Editing a nanobody against a bacterial DUF2442 protein

The target is a DUF2442 domain-containing protein from bacteria.

Target sequence: MNPRVVTVIPHENYSLHILFDNNEWRVFDVKPYLERGIFKQLKNQDLFNTVVVNDGTVLWQNEADFCPDTLYELSIVLNELSEQNKR

Starting nanobody, numbered sequentially along the chain: QVQLVETGGGLVQPGGSLRLSCAASGFDLSDNVSGWARQVPGKGLEWVSYILNEDLIFYQDSVKGRFTISRDNAKSTVYLQMNSLKPEDTAVYYCATISVKYGKGAGLASWGQGTQVTVSS

Modelled complex:
Amino acid sequence: MNPRVVTVIPHENYSLHILFDNNEWRVFDVKPYLERGIFKQLKNQDLFNTVVVNDGTVLWQNEADFCPDTLYELSIVLNELSEQNKR
Amino acid sequence: QVQLVETGGGLVQPGGSLRLSCAASGFDLSDNVSGWARQVPGKGLEWVSYILNEDLIFYQDSVKGRFTISRDNAKSTVYLQMNSLKPEDTAVYYCATISVKYGKGAGLASWGQGTQVTVSS
């Protein structure tokens, strides 16, 4: 069973930074879906920013959601380390 | 109760530097995403940088190499060192935290009141 969503942070480029319950931060790109059905409404940034964690996945105020397996399997690990991260 | 207080804003010339500080109370910084967003005049709120965990940091592309975020857990303080400032960095800068624990409050952001940064000749 794939990990489930703990925290989601929307970005203005229609990406989601997601913490999964295996302690991985990942990036999921919503842009490929913005021409499909109710996801078209998410082009509105105010609506896009309504995303919340719901039952191990994400949910927008217009009731758009993703299968949690889709979120994990199609996201990429956020491994970016700052050059200033050395201490 | 979570409280966030920003300091360190001001007026600087292009190429100058500022260091923002955000003093946090009412929670453990290590259990939260901590960072900075900004409200640029005429634009919406955008994330600048945040610390996701001890070794993972996000920077917006426009600030990479110029801004450095850091956190001192003993002082419950988050810093943003801003170097090589440009006029387009002019904004109100807000400190923010987001809980990463399960349960009530997961994913909810807490915000400071903001500090003005103005970069002008």

All structures and outcomes here are a model's predictions, plausible but unverified by experiment.

Trial 1. What happens when the binder takes Leu56→Tyr in CDR2 and Tyr102→Arg in CDR3?

Prediction: The pair is predicted to be harmful, so the starting design remains the parent, the best design so far. Binder Leu56 rests against target Trp25, Leu78, Asn79 and Glu80, while binder Tyr102 has no stable contact. The edited nanobody cannot be placed reliably on the target. A rigid ring may fit poorly where leucine sits, but either edit could be responsible.

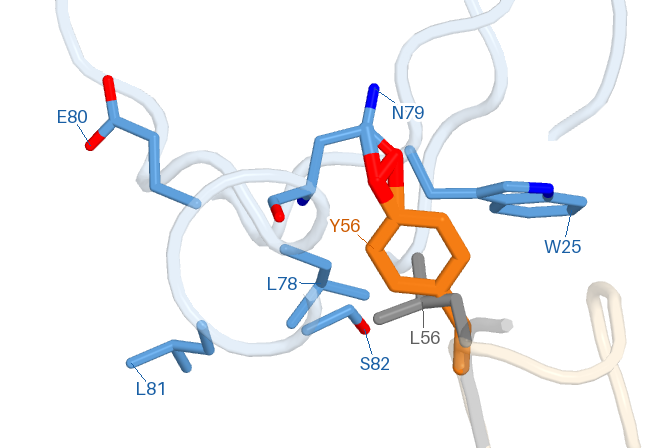
Leu56→Tyr is shown near target Trp25, Leu78, Asn79 and Glu80, with the old side chain gray, the new one orange and target residues blue. The close-ups each come from a single predicted structure, whose polar contacts are dashed; only those that persist from model to model count as bonds in the text.

Trial 2. How does the binder fare with Asn53→Thr in CDR2 and Gly107→Gln in CDR3?

Prediction: These edits are predicted to be helpful, and both enter the parent. Binder residue 53 only grazes target Trp25 before and after. Binder Gly107 has no lasting contact, whereas glutamine supplies a side chain that lies against target Thr7. That added reach may explain the gain, though neither edit is tested alone.

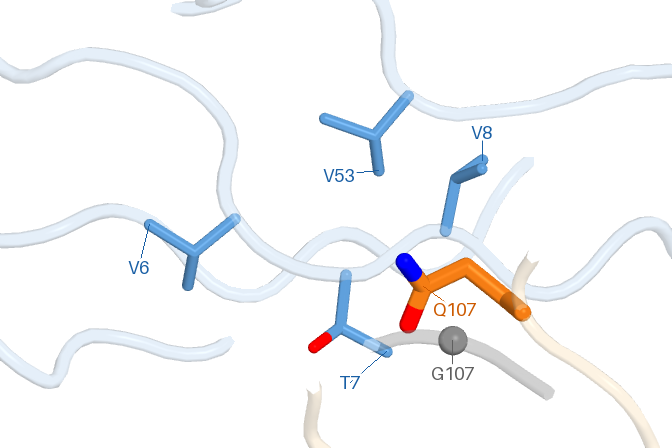
Gly107→Gln is shown with target Val6, Thr7, Val8 and Val53.

Trial 3. What is the effect of Tyr59→Asn in the binder's CDR2?

Prediction: It is predicted to be helpful and is carried forward. The tyrosine just brushes target Ser82, while asparagine sits against target Glu80 and hydrogen-bonds to it, including through backbone. Nearby, binder Asp55 and Ile57 gain backbone-to-backbone hydrogen bonds with target Ser82 and Glu80 respectively, and Asp55 meets target Asn85. The smaller polar side chain probably lets this target loop settle alongside CDR2.

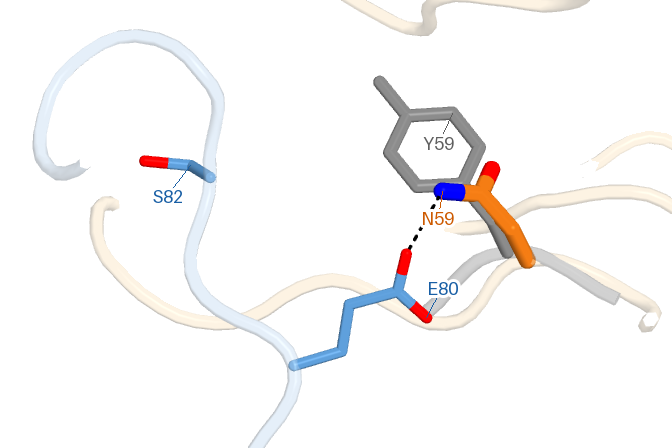
Tyr59→Asn appears beside target Glu80 and Ser82.

Trial 4. What follows from Thr53→Tyr in the binder's CDR2?

Prediction: This edit is predicted to be very harmful, and the parent keeps threonine. Binder Thr53 has only marginal contact with target Trp25, yet with tyrosine no dependable model of the complex emerges. A position that contributes little may still lack room for a large ring.

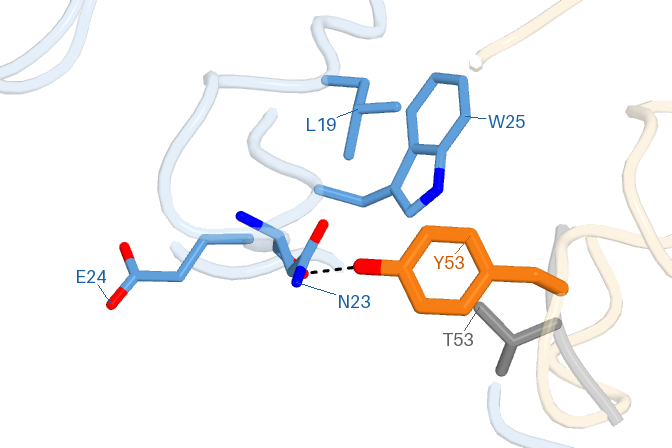
Thr53→Tyr is drawn with target Leu19, Asn23, Glu24 and Trp25.

Trial 5. What if the binder combines Val33→Leu in CDR1 with Asp55→His in CDR2?

Prediction: The combination is predicted to be strongly harmful and is dropped. In the parent, binder Val33 nestles against target Ile9 and Trp25, and binder Asp55 hydrogen-bonds to target Asn85 and the backbone of Ser82. The variant's placement is uncertain. Leucine may crowd the hydrophobic patch, or histidine may disturb the backbone pairing; the trial cannot separate these possibilities.

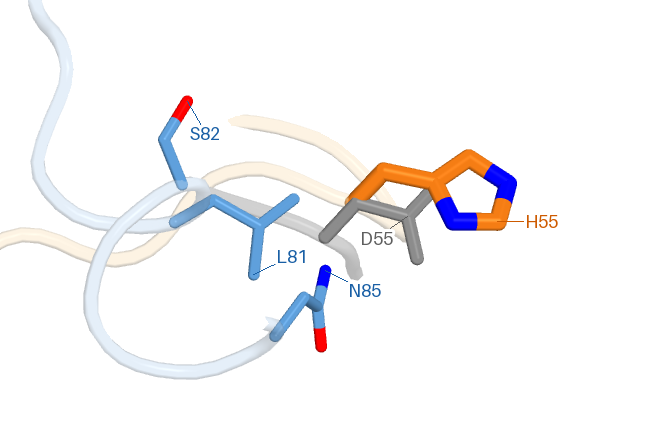
Asp55→His is shown near target Leu81, Ser82 and Asn85.

Trial 6. How does Phe58→Trp in the binder's CDR2 compare with the parent?

Prediction: Tryptophan is predicted to be helpful, giving a new parent. Both rings lie against target His11 and His17. Elsewhere, binder Val100 trades target Leu19 for Trp25, and binder Asn59 loses its packing against target Glu80. The broader ring may cover the histidines better, although the contacts alone do not establish why it is preferred.

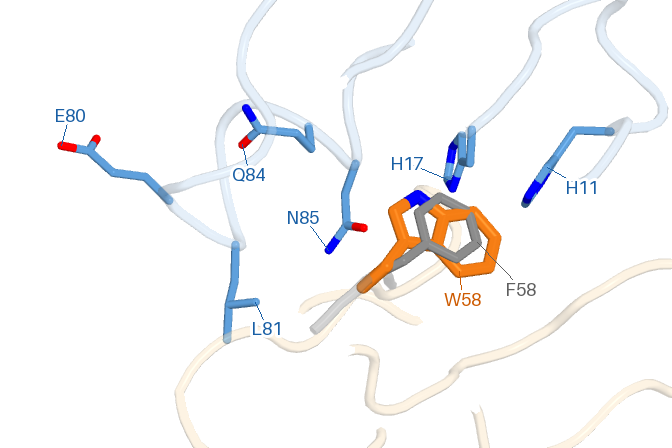
Phe58→Trp appears with target His11, His17, Glu80 and Leu81.

Trial 7. What does Tyr50→Arg do in the binder's CDR2?

Prediction: The edit is predicted to be very harmful, so tyrosine stays. Binder Tyr50 presses against target Ile9, His11 and His17 and hydrogen-bonds to both histidines. With arginine, the nanobody has no convincing position on the target. A flexible, charged side chain probably cannot replace a ring that both covers this surface and holds a hydroxyl in place.

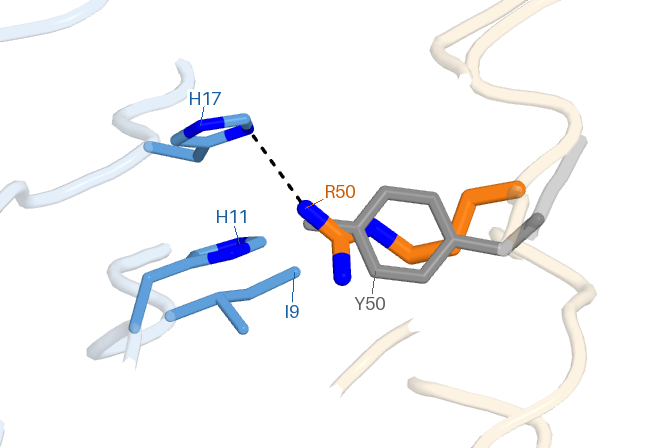
Tyr50→Arg is drawn among target Ile9, His11 and His17.

Trial 8. How does the binder respond to Leu52→Tyr in CDR2?

Prediction: Tyrosine here is predicted to be severely harmful and is not kept. Leucine contacts target Trp25, but tyrosine meets target Leu19 instead, and the nanobody shifts. Binder Val33, Tyr50 and Leu56 lose their packing against target Ile9, His11 and Leu78 respectively. New contacts, from binder Tyr50 to target Trp25 and from binder Val100 to target Val6 and Leu19, apparently fail to compensate. The larger ring seems to push the interface out of register.

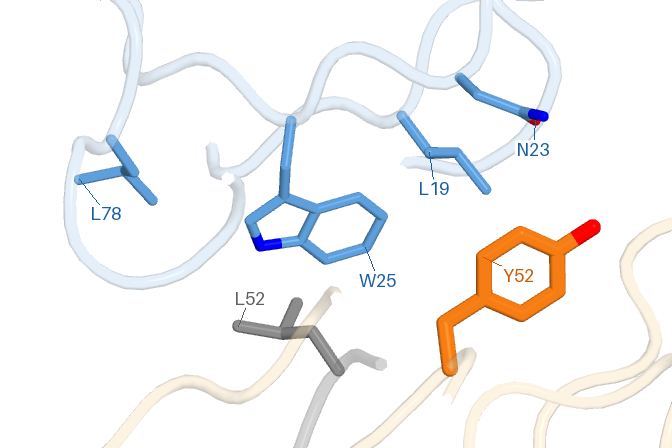
Leu52→Tyr is shown with target Leu19, Asn23, Trp25 and Leu78.

Trial 9. What comes of Ser34→Thr in the binder's CDR1 together with Asp55→Val in CDR2?

Prediction: Together they are predicted to be helpful, and the parent adopts both. Binder residue 34 makes no consistent contact in either form. Binder Asp55, despite its earlier bonds, has none in the current parent's model, whereas valine pairs its backbone with target Ser82 and leans on target Asn85. Valine's preference for an extended backbone may support this pairing, but the threonine could also contribute indirectly.

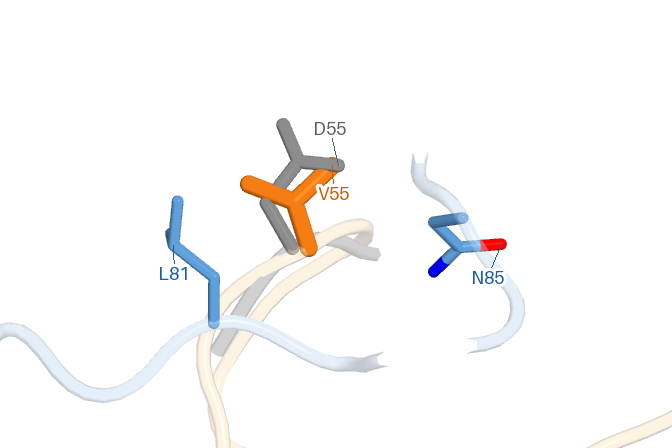
Asp55→Val appears beside target Leu81 and Asn85.

Trial 10. What is the result of Gly103→Arg in the binder's CDR3?

Prediction: Arginine is predicted to be harmful, leaving the parent unchanged. The glycine skims target Val6 and Val53, while arginine packs against Val6. Binder framework residue Glu46 also comes up against target Glu12. The added contact does not explain the setback, though lost loop flexibility or the meeting of like charges might.

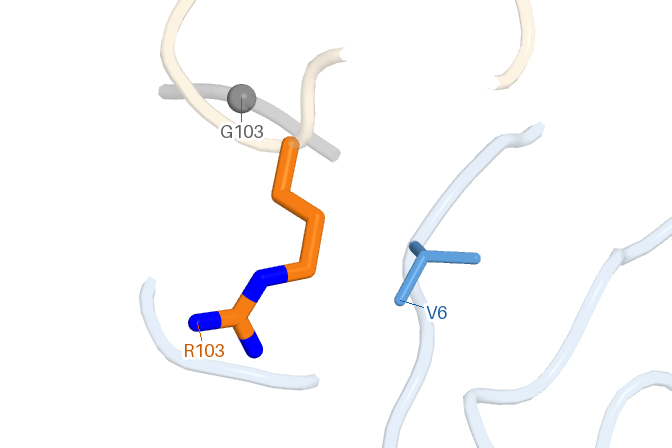
Gly103→Arg is drawn next to target Val6.

Trial 11. What happens with Tyr102→Gly in the binder's CDR3?

Prediction: The edit is predicted to be harmless, with about the same result as the parent, and is not adopted. A faint contact with target Val6 disappears, suggesting that the ring adds little to the interface. Binder Glu46 again meets target Glu12, so that contact need not carry a penalty.

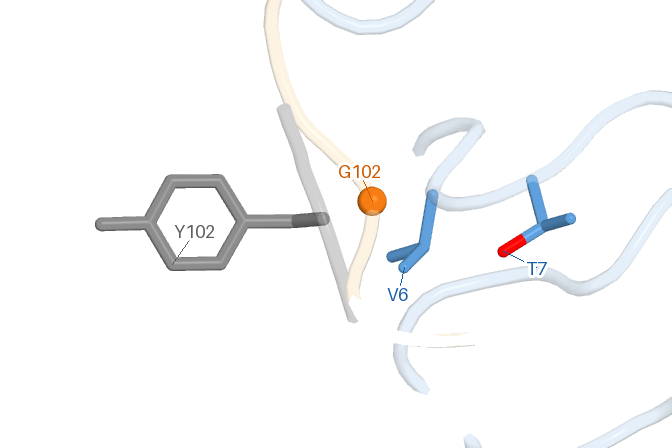
Tyr102→Gly is shown near target Val6 and Thr7.

Trial 12. How do Tyr50→Asp in CDR2 and Ile98→Val in CDR3 affect the binder?

Prediction: They are predicted to be very harmful, and neither is retained. Both original residues cover target Ile9, and the tyrosine also bonds to target His11 and His17. The variant yields no trustworthy bound arrangement. Given trial 7, losing the tyrosine is the likelier cause, but shortening the isoleucine may add to it.

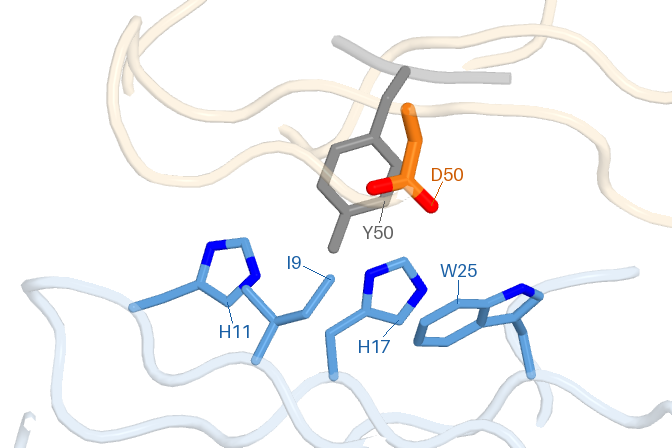
Tyr50→Asp appears with target Ile9, His11, His17 and Trp25.

Trial 13. What does Gln107→Asn in the binder's CDR3 bring?

Prediction: This shortening is predicted to be harmless but no real gain, so the parent keeps glutamine. Packing against target Thr7 and Val53 gives way to glancing contacts with target Val6, Thr7, Val8 and Val53, and binder Glu46 meets target Glu12. Either amide seems acceptable, which suggests that close packing here is not essential.

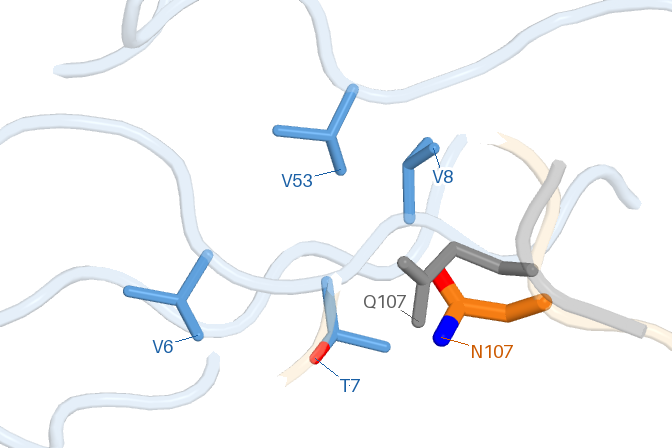
Gln107→Asn is drawn with target Val6, Thr7, Val8 and Val53.

Trial 14. What if the binder's CDR3 takes both Ile98→Leu and Ser99→Arg?

Prediction: The double edit is predicted to be harmful and is set aside. Binder residue 98 contacts target Ile9 as either isomer, and residue 99 has no persistent contact in parent or variant. The contacts leave this result unexplained.

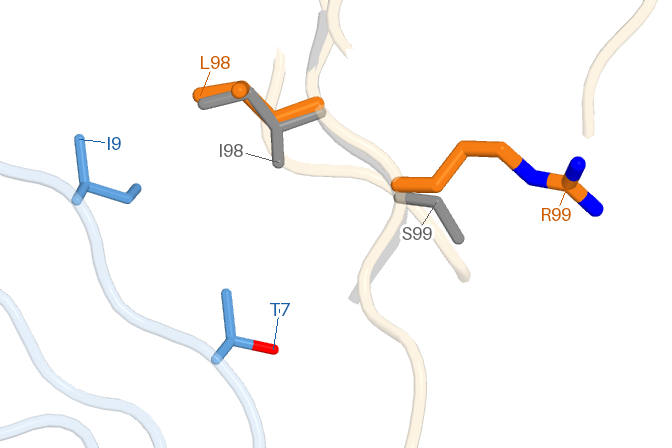
Ile98→Leu and Ser99→Arg are shown near target Thr7 and Ile9.

Trial 15. How does the binder fare with Tyr50→Thr and Trp58→Asn, both in CDR2?

Prediction: These replacements are predicted to be strongly harmful, and the parent stands. Its two rings share target His11 and His17, and without them the model cannot settle on a complex. Small polar side chains probably leave the histidines uncovered, although each edit's share is unknown.

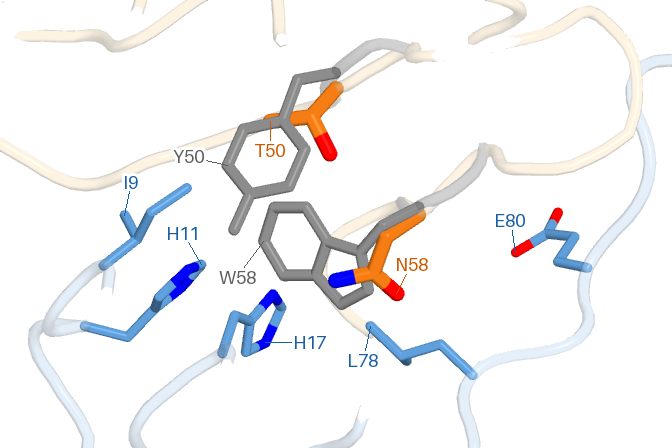
Tyr50→Thr and Trp58→Asn are overlaid on the parent's pose, with target Ile9, His11, His17, Leu78 and Glu80.

Trial 16. What happens when Tyr50→Arg is paired with Glu54→Lys in the binder's CDR2?

Prediction: The pairing is predicted to be very harmful and is discarded. Binder Glu54 only brushes target Asn85, whereas binder Tyr50 engages target Ile9, His11 and His17. The variant again lacks a reliable placement. Arginine alone does this in trial 7, so the lysine offers no evident rescue.

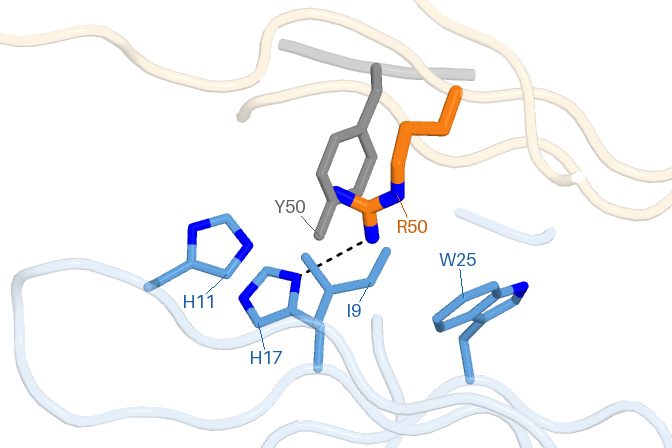
Tyr50→Arg appears among target Ile9, His11, His17 and Trp25.

Trial 17. What follows from Trp58→Gln in the binder's CDR2 with Ile98→Leu in CDR3?

Prediction: This pair is predicted to be severely harmful, so the parent is kept. Binder Trp58 lies over target His11 and His17, and binder Ile98 over target Ile9; after the edits, the bound position is unclear. Losing the aromatic surface is a plausible cause, but the leucine also appears in the harmful pair of trial 14 and may contribute.

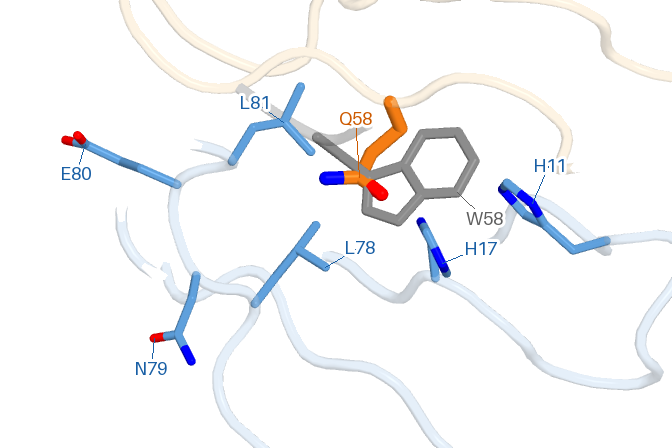
Trp58→Gln is drawn with target His11, His17, Leu78 and Glu80.

The best design overall comes from trial 9. It carries Ser34→Thr, Asn53→Thr, Asp55→Val, Phe58→Trp, Tyr59→Asn and Gly107→Gln, and is predicted to be far better than the start, with a confidently modelled interface.

Final sequence: QVQLVETGGGLVQPGGSLRLSCAASGFDLSDNVTGWARQVPGKGLEWVSYILTEVLIWNQDSVKGRFTISRDNAKSTVYLQMNSLKPEDTAVYYCATISVKYGKGAQLASWGQGTQVTVSS

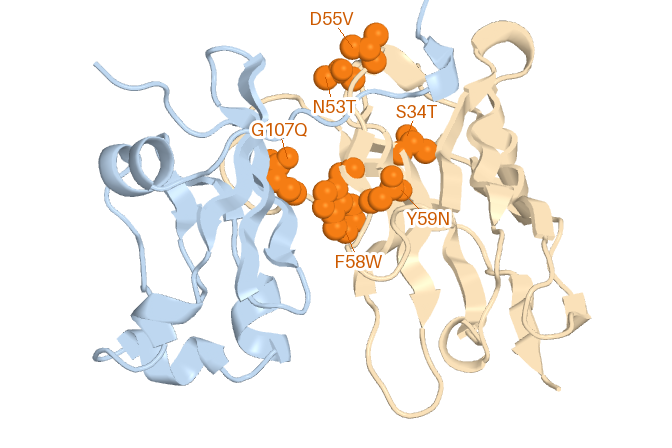
The whole final complex shows the target in pale blue and the binder in pale orange, with side chains that differ from the start as orange spheres.

Against this target, the predictions favor aromatic rings over target His11 and His17: tyrosine at binder position 50, where it also supplies hydrogen bonds, and tryptophan at 58. Beside them, binder Val33, Trp47, Leu52, Leu56, Ile98 and Val100 cover the hydrophobic surface around target Ile9, Trp25 and Leu78.

They also favor a CDR2 that runs along target Glu80 to Ser82, with backbone bonds from binder Val55 and Ile57 and a small hydrogen-bonding asparagine at 59. In CDR3, binder Gly105 pairs with the backbone of target Val53, position 107 accepts either amide, and position 102 can do without its ring.

The clearest things to avoid in the binder are replacing Tyr50, putting a bulky tyrosine at 52 or 53, and placing arginine at 103. Small or flexible polar residues at 58, and changes to Val33, Leu56 or Ile98, also look unfavorable in the predictions, though that evidence comes only from paired edits.